# Minibinder variants against CutA

The target was the cation tolerance protein CutA from the Patescibacteria group.

Target sequence: MAKIVWVLVNCNNKKEAQYIGMAALKARMCSCFDIMPRLQASYFWPPRKNKIEHTKGVMLILETVKNNVSLLRNLIKKVHSDTLPFLGVLEIDVEQSYATWVRNEIRS

Starting binder sequence: PPARRAKENGDGRAPGQISEAEVEILAVFIDRQADGASAAALKEFIVAQDPSDSLRDLMLSIIAQN

Folding the sequences together gives this model.
Amino acid sequence: MAKIVWVLVNCNNKKEAQYIGMAALKARMCSCFDIMPRLQASYFWPPRKNKIEHTKGVMLILETVKNNVSLLRNLIKKVHSDTLPFLGVLEIDVEQSYATWVRNEIRS
Amino acid sequence: PPARRAKENGDGRAPGQISEAEVEILAVFIDRQADGASAAALKEFIVAQDPSDSLRDLMLSIIAQN
Repeated sequence: MAKIVWVLVNCNNKKEAQYIGMAALKARMCSCFDIMPRLQASYFWPPRKNKIEHTKGVMLILETVKNNVSLLRNLIKKVHSDTLPFLGVLEIDVEQSYATWVRNEIRS
Repeated sequence: PPARRAKENGDGRAPGQISEAEVEILAVFIDRQADGASAAALKEFIVAQDPSDSLRDLMLSIIAQN
């Protein structure tokens, strides 16, 4: 088993996720990306009020390595339409051959 | 939960974000890098575009990573 990183980004629509994902992929910052529907997000809004808001969108998942996380955060921060979108980082154990493929595609 | 966009009073984007016009410049930059442009050629492209500090920083960071 070897470690890779998933960078997870909530995007407002598929077009935004496709742009960020393709920019990252073409720049070799990730080995691949997936776009997943977010059927419903529910939360209180405005902050500390009792009104519940429901929204939907997509989640962008970028498969990469730890060393690229800072660059991906920079790209997302500058391009994303929201000022502070959800951005999460997960370390994931995968098969050695899969991690080798990820590292080879990223190039750097 | 989502963070909201900056209010429309005077700008359509928050400080530090690039404009829609600058997204086009970034797309060309990324395509040139993907086509194998050298670091020197990419730096010349940055100079020629004279982009905002936000876009310049991002493009230089991409060059430095590779």

All structures and binding effects described here were computed, and none was measured.

## Round 1: L58P

In the starting design, which served as the first reference, binder Leu58 in helix 3 lay against target Asn74, Leu75 and Lys78. With proline there, predicted binding was far weaker. The variant could not be placed reliably on the target, probably because proline disrupted the helix and removed much of the nonpolar contact.

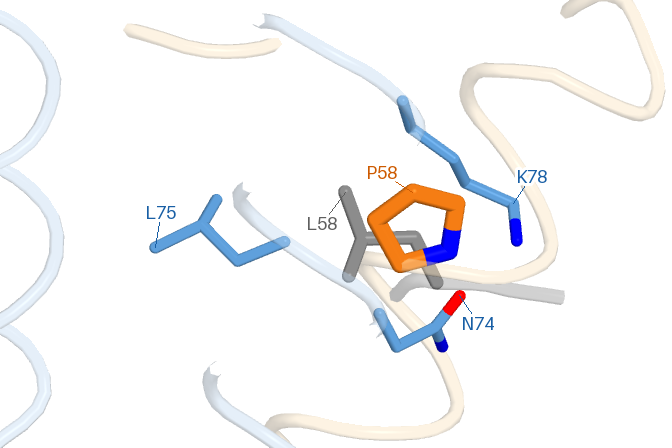
L58P laid onto the reference pose, with the old side chain gray, the new one orange, and target Asn74, Leu75 and Lys78 blue. Throughout, dashed lines are the polar contacts of just the one model drawn; the text counts only contacts that most of the models share.

## Round 2: Q17E

Binder loop residue Gln17 hydrogen-bonded to the backbone of target His80 and Asp82. Mutation to glutamate left predicted binding essentially unchanged, and the reference stood. Glu17 only grazed target Lys78, suggesting that those hydrogen bonds were dispensable.

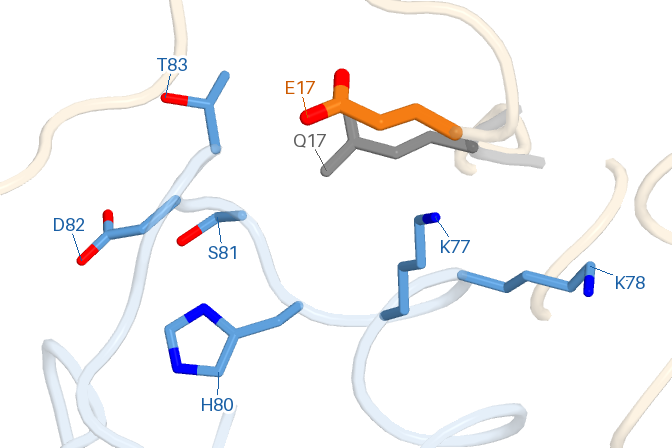
Q17E near target Lys78, His80 and Asp82.

## Round 3: Q65H

Binder Gln65, in helix 3, hydrogen-bonded to target Asn68 and rested against Leu71. The histidine variant far outperformed the reference in silico and replaced it. His65 contacted target Leu71 and Arg107 and hydrogen-bonded to the backbone of Arg28 and Arg107, while binder Asn66 gained a bond to the backbone of target Ala27. The ring may have anchored the helix end by combining a flat packing surface with polar atoms.

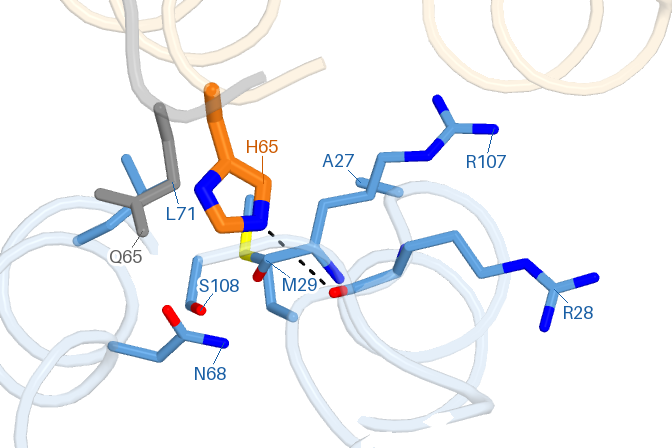
Q65H among target Ala27, Arg28, Asn68, Leu71 and Arg107.

## Round 4: H65S

Serine replaced binder His65, which had contacted target Arg28, Leu71 and Arg107. Predicted affinity fell sharply, so histidine was retained. No dependable binding mode emerged; serine was probably too short to supply the same packing or reach the same partners.

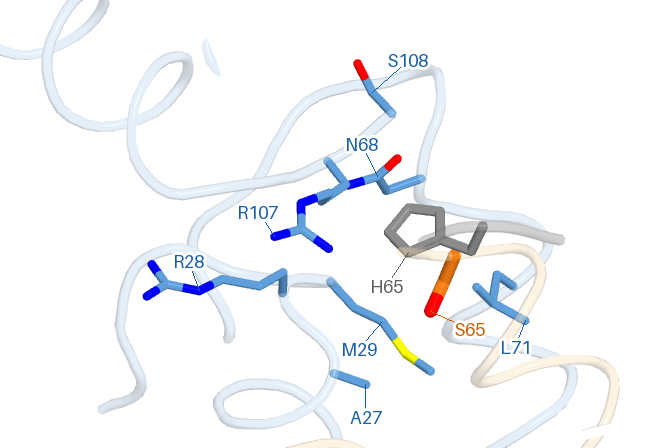
H65S superimposed on the reference pose, with target Arg28, Leu71 and Arg107.

## Round 5: L58Y

Binder Leu58, seated against target Asn74, Leu75 and Lys78, became tyrosine. Predicted binding was reduced, and leucine stayed. Tyr58 kept those neighbors, added target Leu71 and hydrogen-bonded to the backbone of Leu71 and Leu75. Elsewhere, binder Ile30 and Gln33 gained contacts, but Gln17 and Ser54 lost hydrogen bonds to target Asp82 and Lys78, respectively. Accommodating the ring may have shifted the binder at a cost that outweighed the gains.

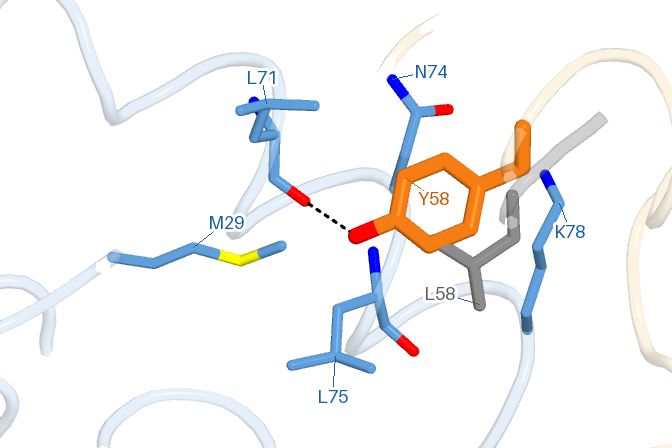
L58Y against target Leu71, Asn74, Leu75 and Lys78.

## Round 6: R4D

Arg4, in the binder's N-terminal loop, lay against target Trp45 and formed a salt bridge with Glu53. Reversing its charge left predicted affinity about level, and the mutation was not kept. Asp4 paired with target Arg38 but sat near the like-charged Asp82, while binder Arg5 took over the bridge to target Glu53. This exchange of partners plausibly offset the loss.

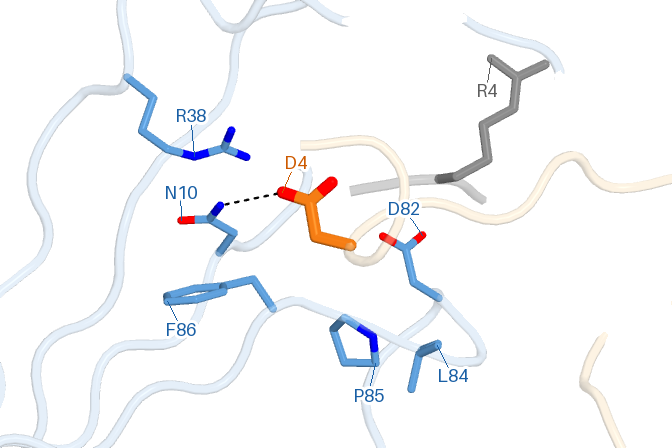
R4D with the reference binder laid onto the new pose, near target Arg38 and Asp82.

## Round 7: L58Q

Glutamine took the place of binder Leu58 opposite target Asn74, Leu75 and Lys78. The variant underperformed the reference by a wide margin in silico and was dropped. Its placement on the target was uncertain. Together with the proline and tyrosine results, this suggested a need for a nonpolar, helix-compatible side chain of moderate size.

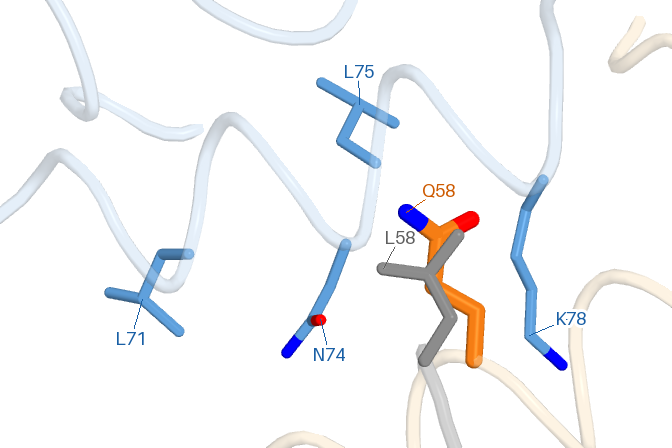
L58Q beside target Leu71, Asn74, Leu75 and Lys78.

## Round 8: A27M

Binder Ala27, in helix 1, made only glancing contact with target Tyr19. Predicted binding was stronger with methionine, and Q65H/A27M became the reference. Met27 extended across target Tyr19, Met22 and Ala23, probably covering nonpolar surface beyond alanine's reach. Nearby, binder Glu24 engaged target Tyr19, while binder Val23 lost its backbone hydrogen bond to that residue and gained contact with target Val79.

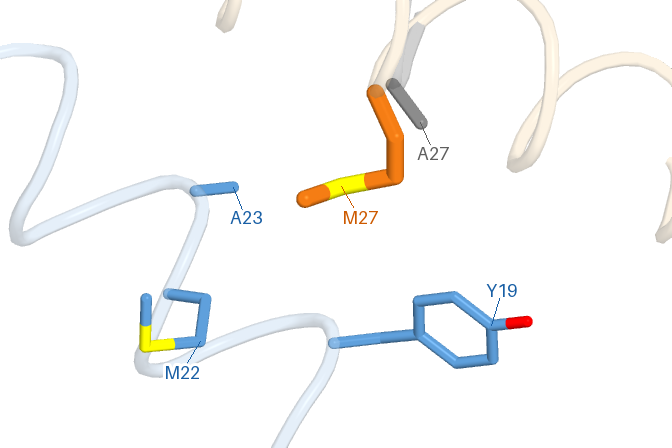
A27M facing target Tyr19, Met22 and Ala23.

## Round 9: D31M

Binder Asp31, one turn further along helix 1, formed a salt bridge with target Lys26. Methionine here greatly reduced predicted binding and was not adopted. Met31 found no consistent partner on the target, which suggested that the charge pair mattered and that nonpolar bulk could not replace it.

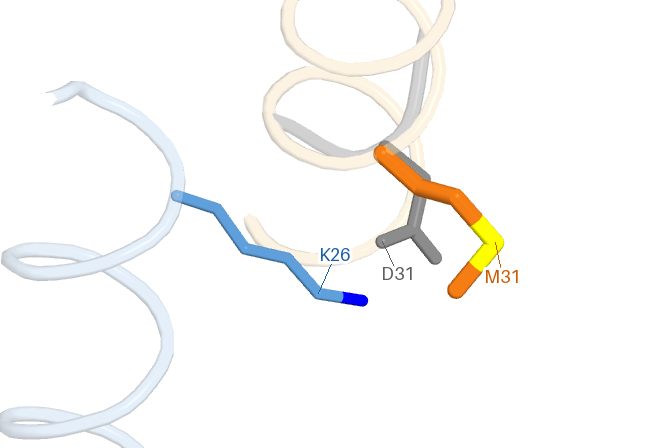
D31M opposite target Lys26.

## Round 10: S61A

Binder Ser61, in helix 3, only brushed target Leu71 and Asn74. On mutation to alanine, predicted affinity fell steeply, so serine remained. The variant had no well-defined bound position. Loss of the hydroxyl may have mattered, but serine's sparse contacts did not explain so large an effect.

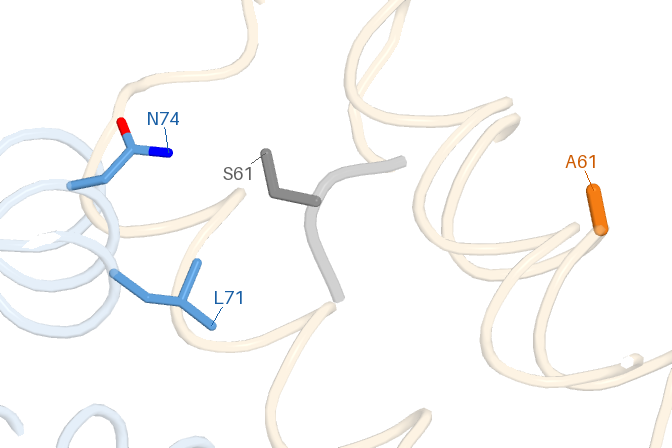
S61A overlaid on the reference pose, with target Leu71 and Asn74.

## Round 11: V23L

Binder Val23, in helix 1, sat against target Tyr19 and Val79. The leucine variant was predicted to bind more weakly and was set aside. Leu23 retained only the Val79 contact, and binder Glu24 and Met27 lost packing against target Tyr19 and Met22, respectively. Leucine's branched tip may have fitted poorly and displaced its neighbors.

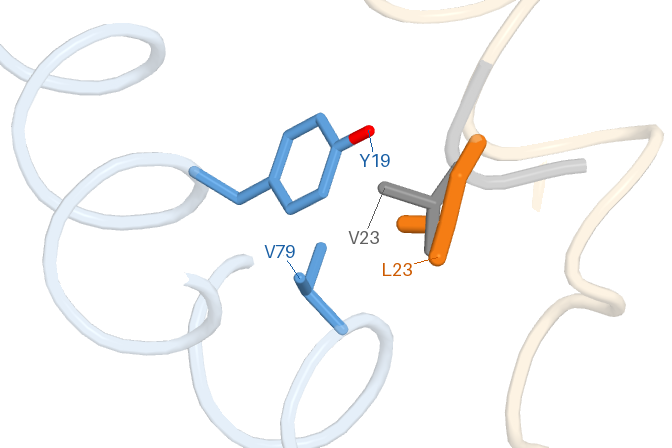
V23L with target Tyr19 and Val79.

## Round 12: Q17F

Phenylalanine replaced binder Gln17, the loop residue bonded to the backbone of target His80 and Asp82. Predicted binding was weaker, leaving the reference in place. Phe17 lay along target Val79, His80 and Ser81, and new contacts appeared elsewhere, but binder Ala3 lost target Leu84, and binder Glu24 and Met27 lost packing with target Tyr19. Since glutamate had given up the same hydrogen bonds without penalty, rearrangement around the ring was the likelier cause.

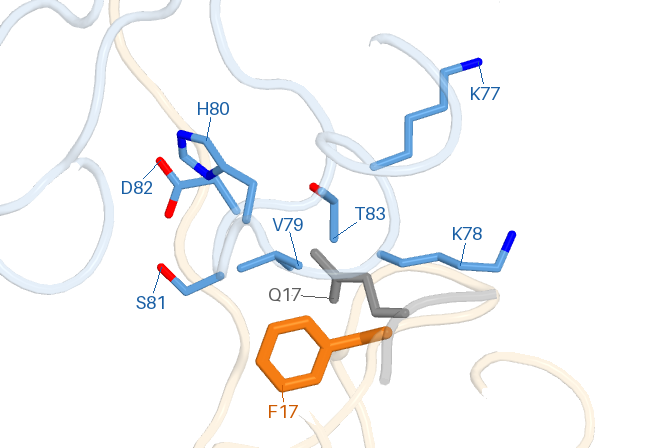
Q17F alongside target Val79, His80, Ser81 and Asp82.

## Round 13: A3Y

Binder Ala3, in the N-terminal loop, contacted target Leu84. The tyrosine variant roughly matched the reference in silico and was not carried forward. Tyr3 reached target Trp45 as well as Leu84, while binder His65 lost its bond to the backbone of target Arg28. The added packing apparently brought little net benefit.

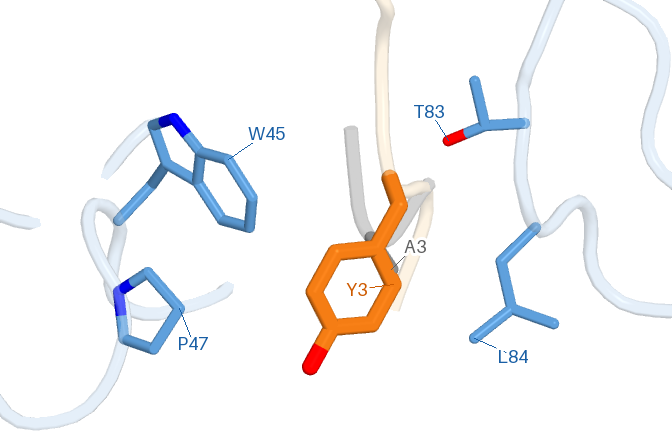
A3Y near target Trp45 and Leu84.

## Round 14: V23K

Binder Val23, in contact with target Tyr19 and Val79, was changed to lysine. Predicted affinity rose, making Q65H/A27M/V23K the reference. Lys23 kept both contacts and hydrogen-bonded to the backbone of Val79, while its own backbone bonded to Tyr19. Binder Ile18, Ile30 and Ser54 gained packing, although Glu24 lost its contacts with target Tyr19 and binder His65 its bond to target Arg28. Unlike leucine, the unbranched chain could probably lie along both target residues while presenting a polar tip.

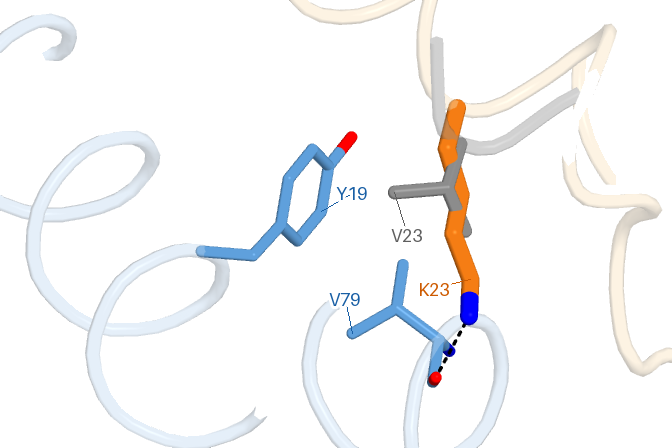
V23K with target Tyr19 and Val79.

## Round 15: M27Y

Binder Met27, which covered target Tyr19, Met22 and Ala23, was mutated to tyrosine. Predicted binding was much weaker, and methionine was kept. The complex could not be modelled with confidence. A rigid ring was probably too bulky for a site that accepted flexible methionine.

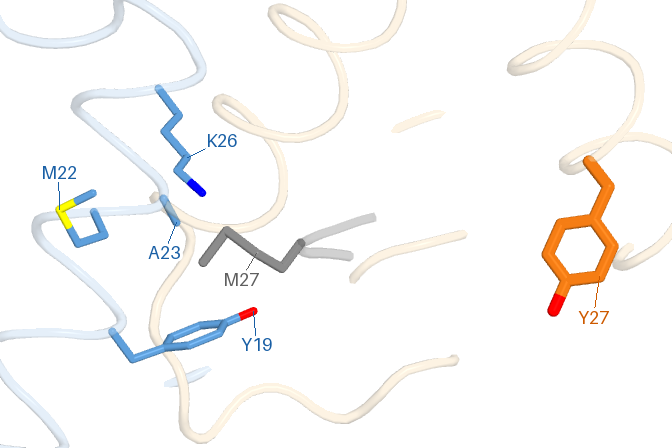
M27Y laid onto the reference pose, with target Tyr19, Met22, Ala23 and Lys26.

## Round 16: R5H

Binder loop residue Arg5 rested on target Ser81 and hydrogen-bonded to its backbone. With histidine, predicted binding was about the same, and the reference was retained. His5 made only marginal contact with target Ser81, Asp82 and Thr83, implying that the arginine's hydrogen bond contributed little.

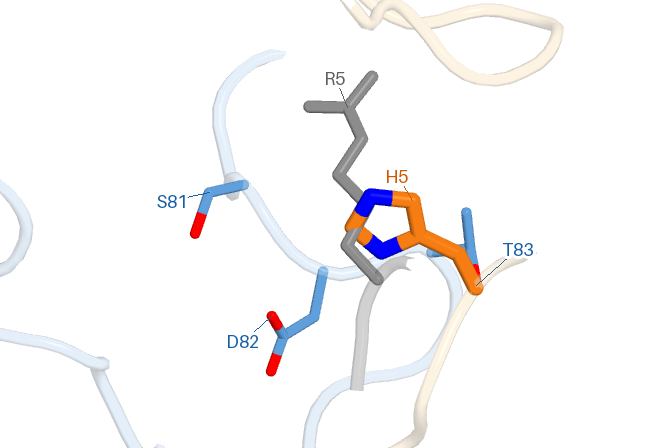
R5H near target Ser81, Asp82 and Thr83.

## Final design: V23K/A27M/Q65H

The best design of the series carried V23K/A27M/Q65H and was predicted to bind far more tightly than the start, with a confidently modelled interface.

Final binder sequence: PPARRAKENGDGRAPGQISEAEKEILMVFIDRQADGASAAALKEFIVAQDPSDSLRDLMLSIIAHN

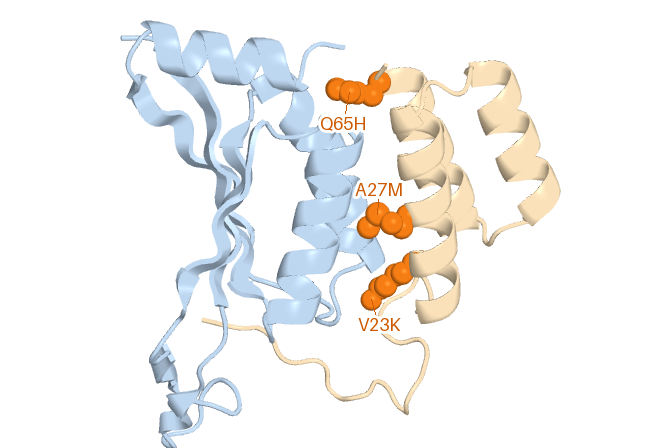
The final complex, with the target pale blue, the binder pale orange and the V23K/A27M/Q65H side chains as orange spheres.

## What the predictions favored

The most sensitive positions lay on the binder's helices 1 and 3. In helix 1, the predictions favored long, unbranched side chains: lysine at position 23 against target Tyr19 and Val79, and methionine at 27 over target Tyr19, Met22 and Ala23. They also favored keeping an acidic residue at 31, opposite target Lys26.

In helix 3, they favored leucine at 58 against target Asn74, Leu75 and Lys78, and serine at 61, which hydrogen-bonded to target Asn74 in the final model. Histidine was preferred at 65, against target Leu71. Its hydrogen-bond partners varied between models, ending with target Asn68, so no particular bond could be credited.

The binder's loop positions 3, 4 and 5 tolerated the mutations tried without predicted gain, as did position 17 with glutamate. The predictions argued against aromatic rings at 17, 27 and 58, leucine at 23, proline or glutamine at 58, smaller side chains at 61 and 65, and loss of the charge at 31. Extra local contacts were not enough: a larger side chain appeared to help only when it also suited the surrounding interface.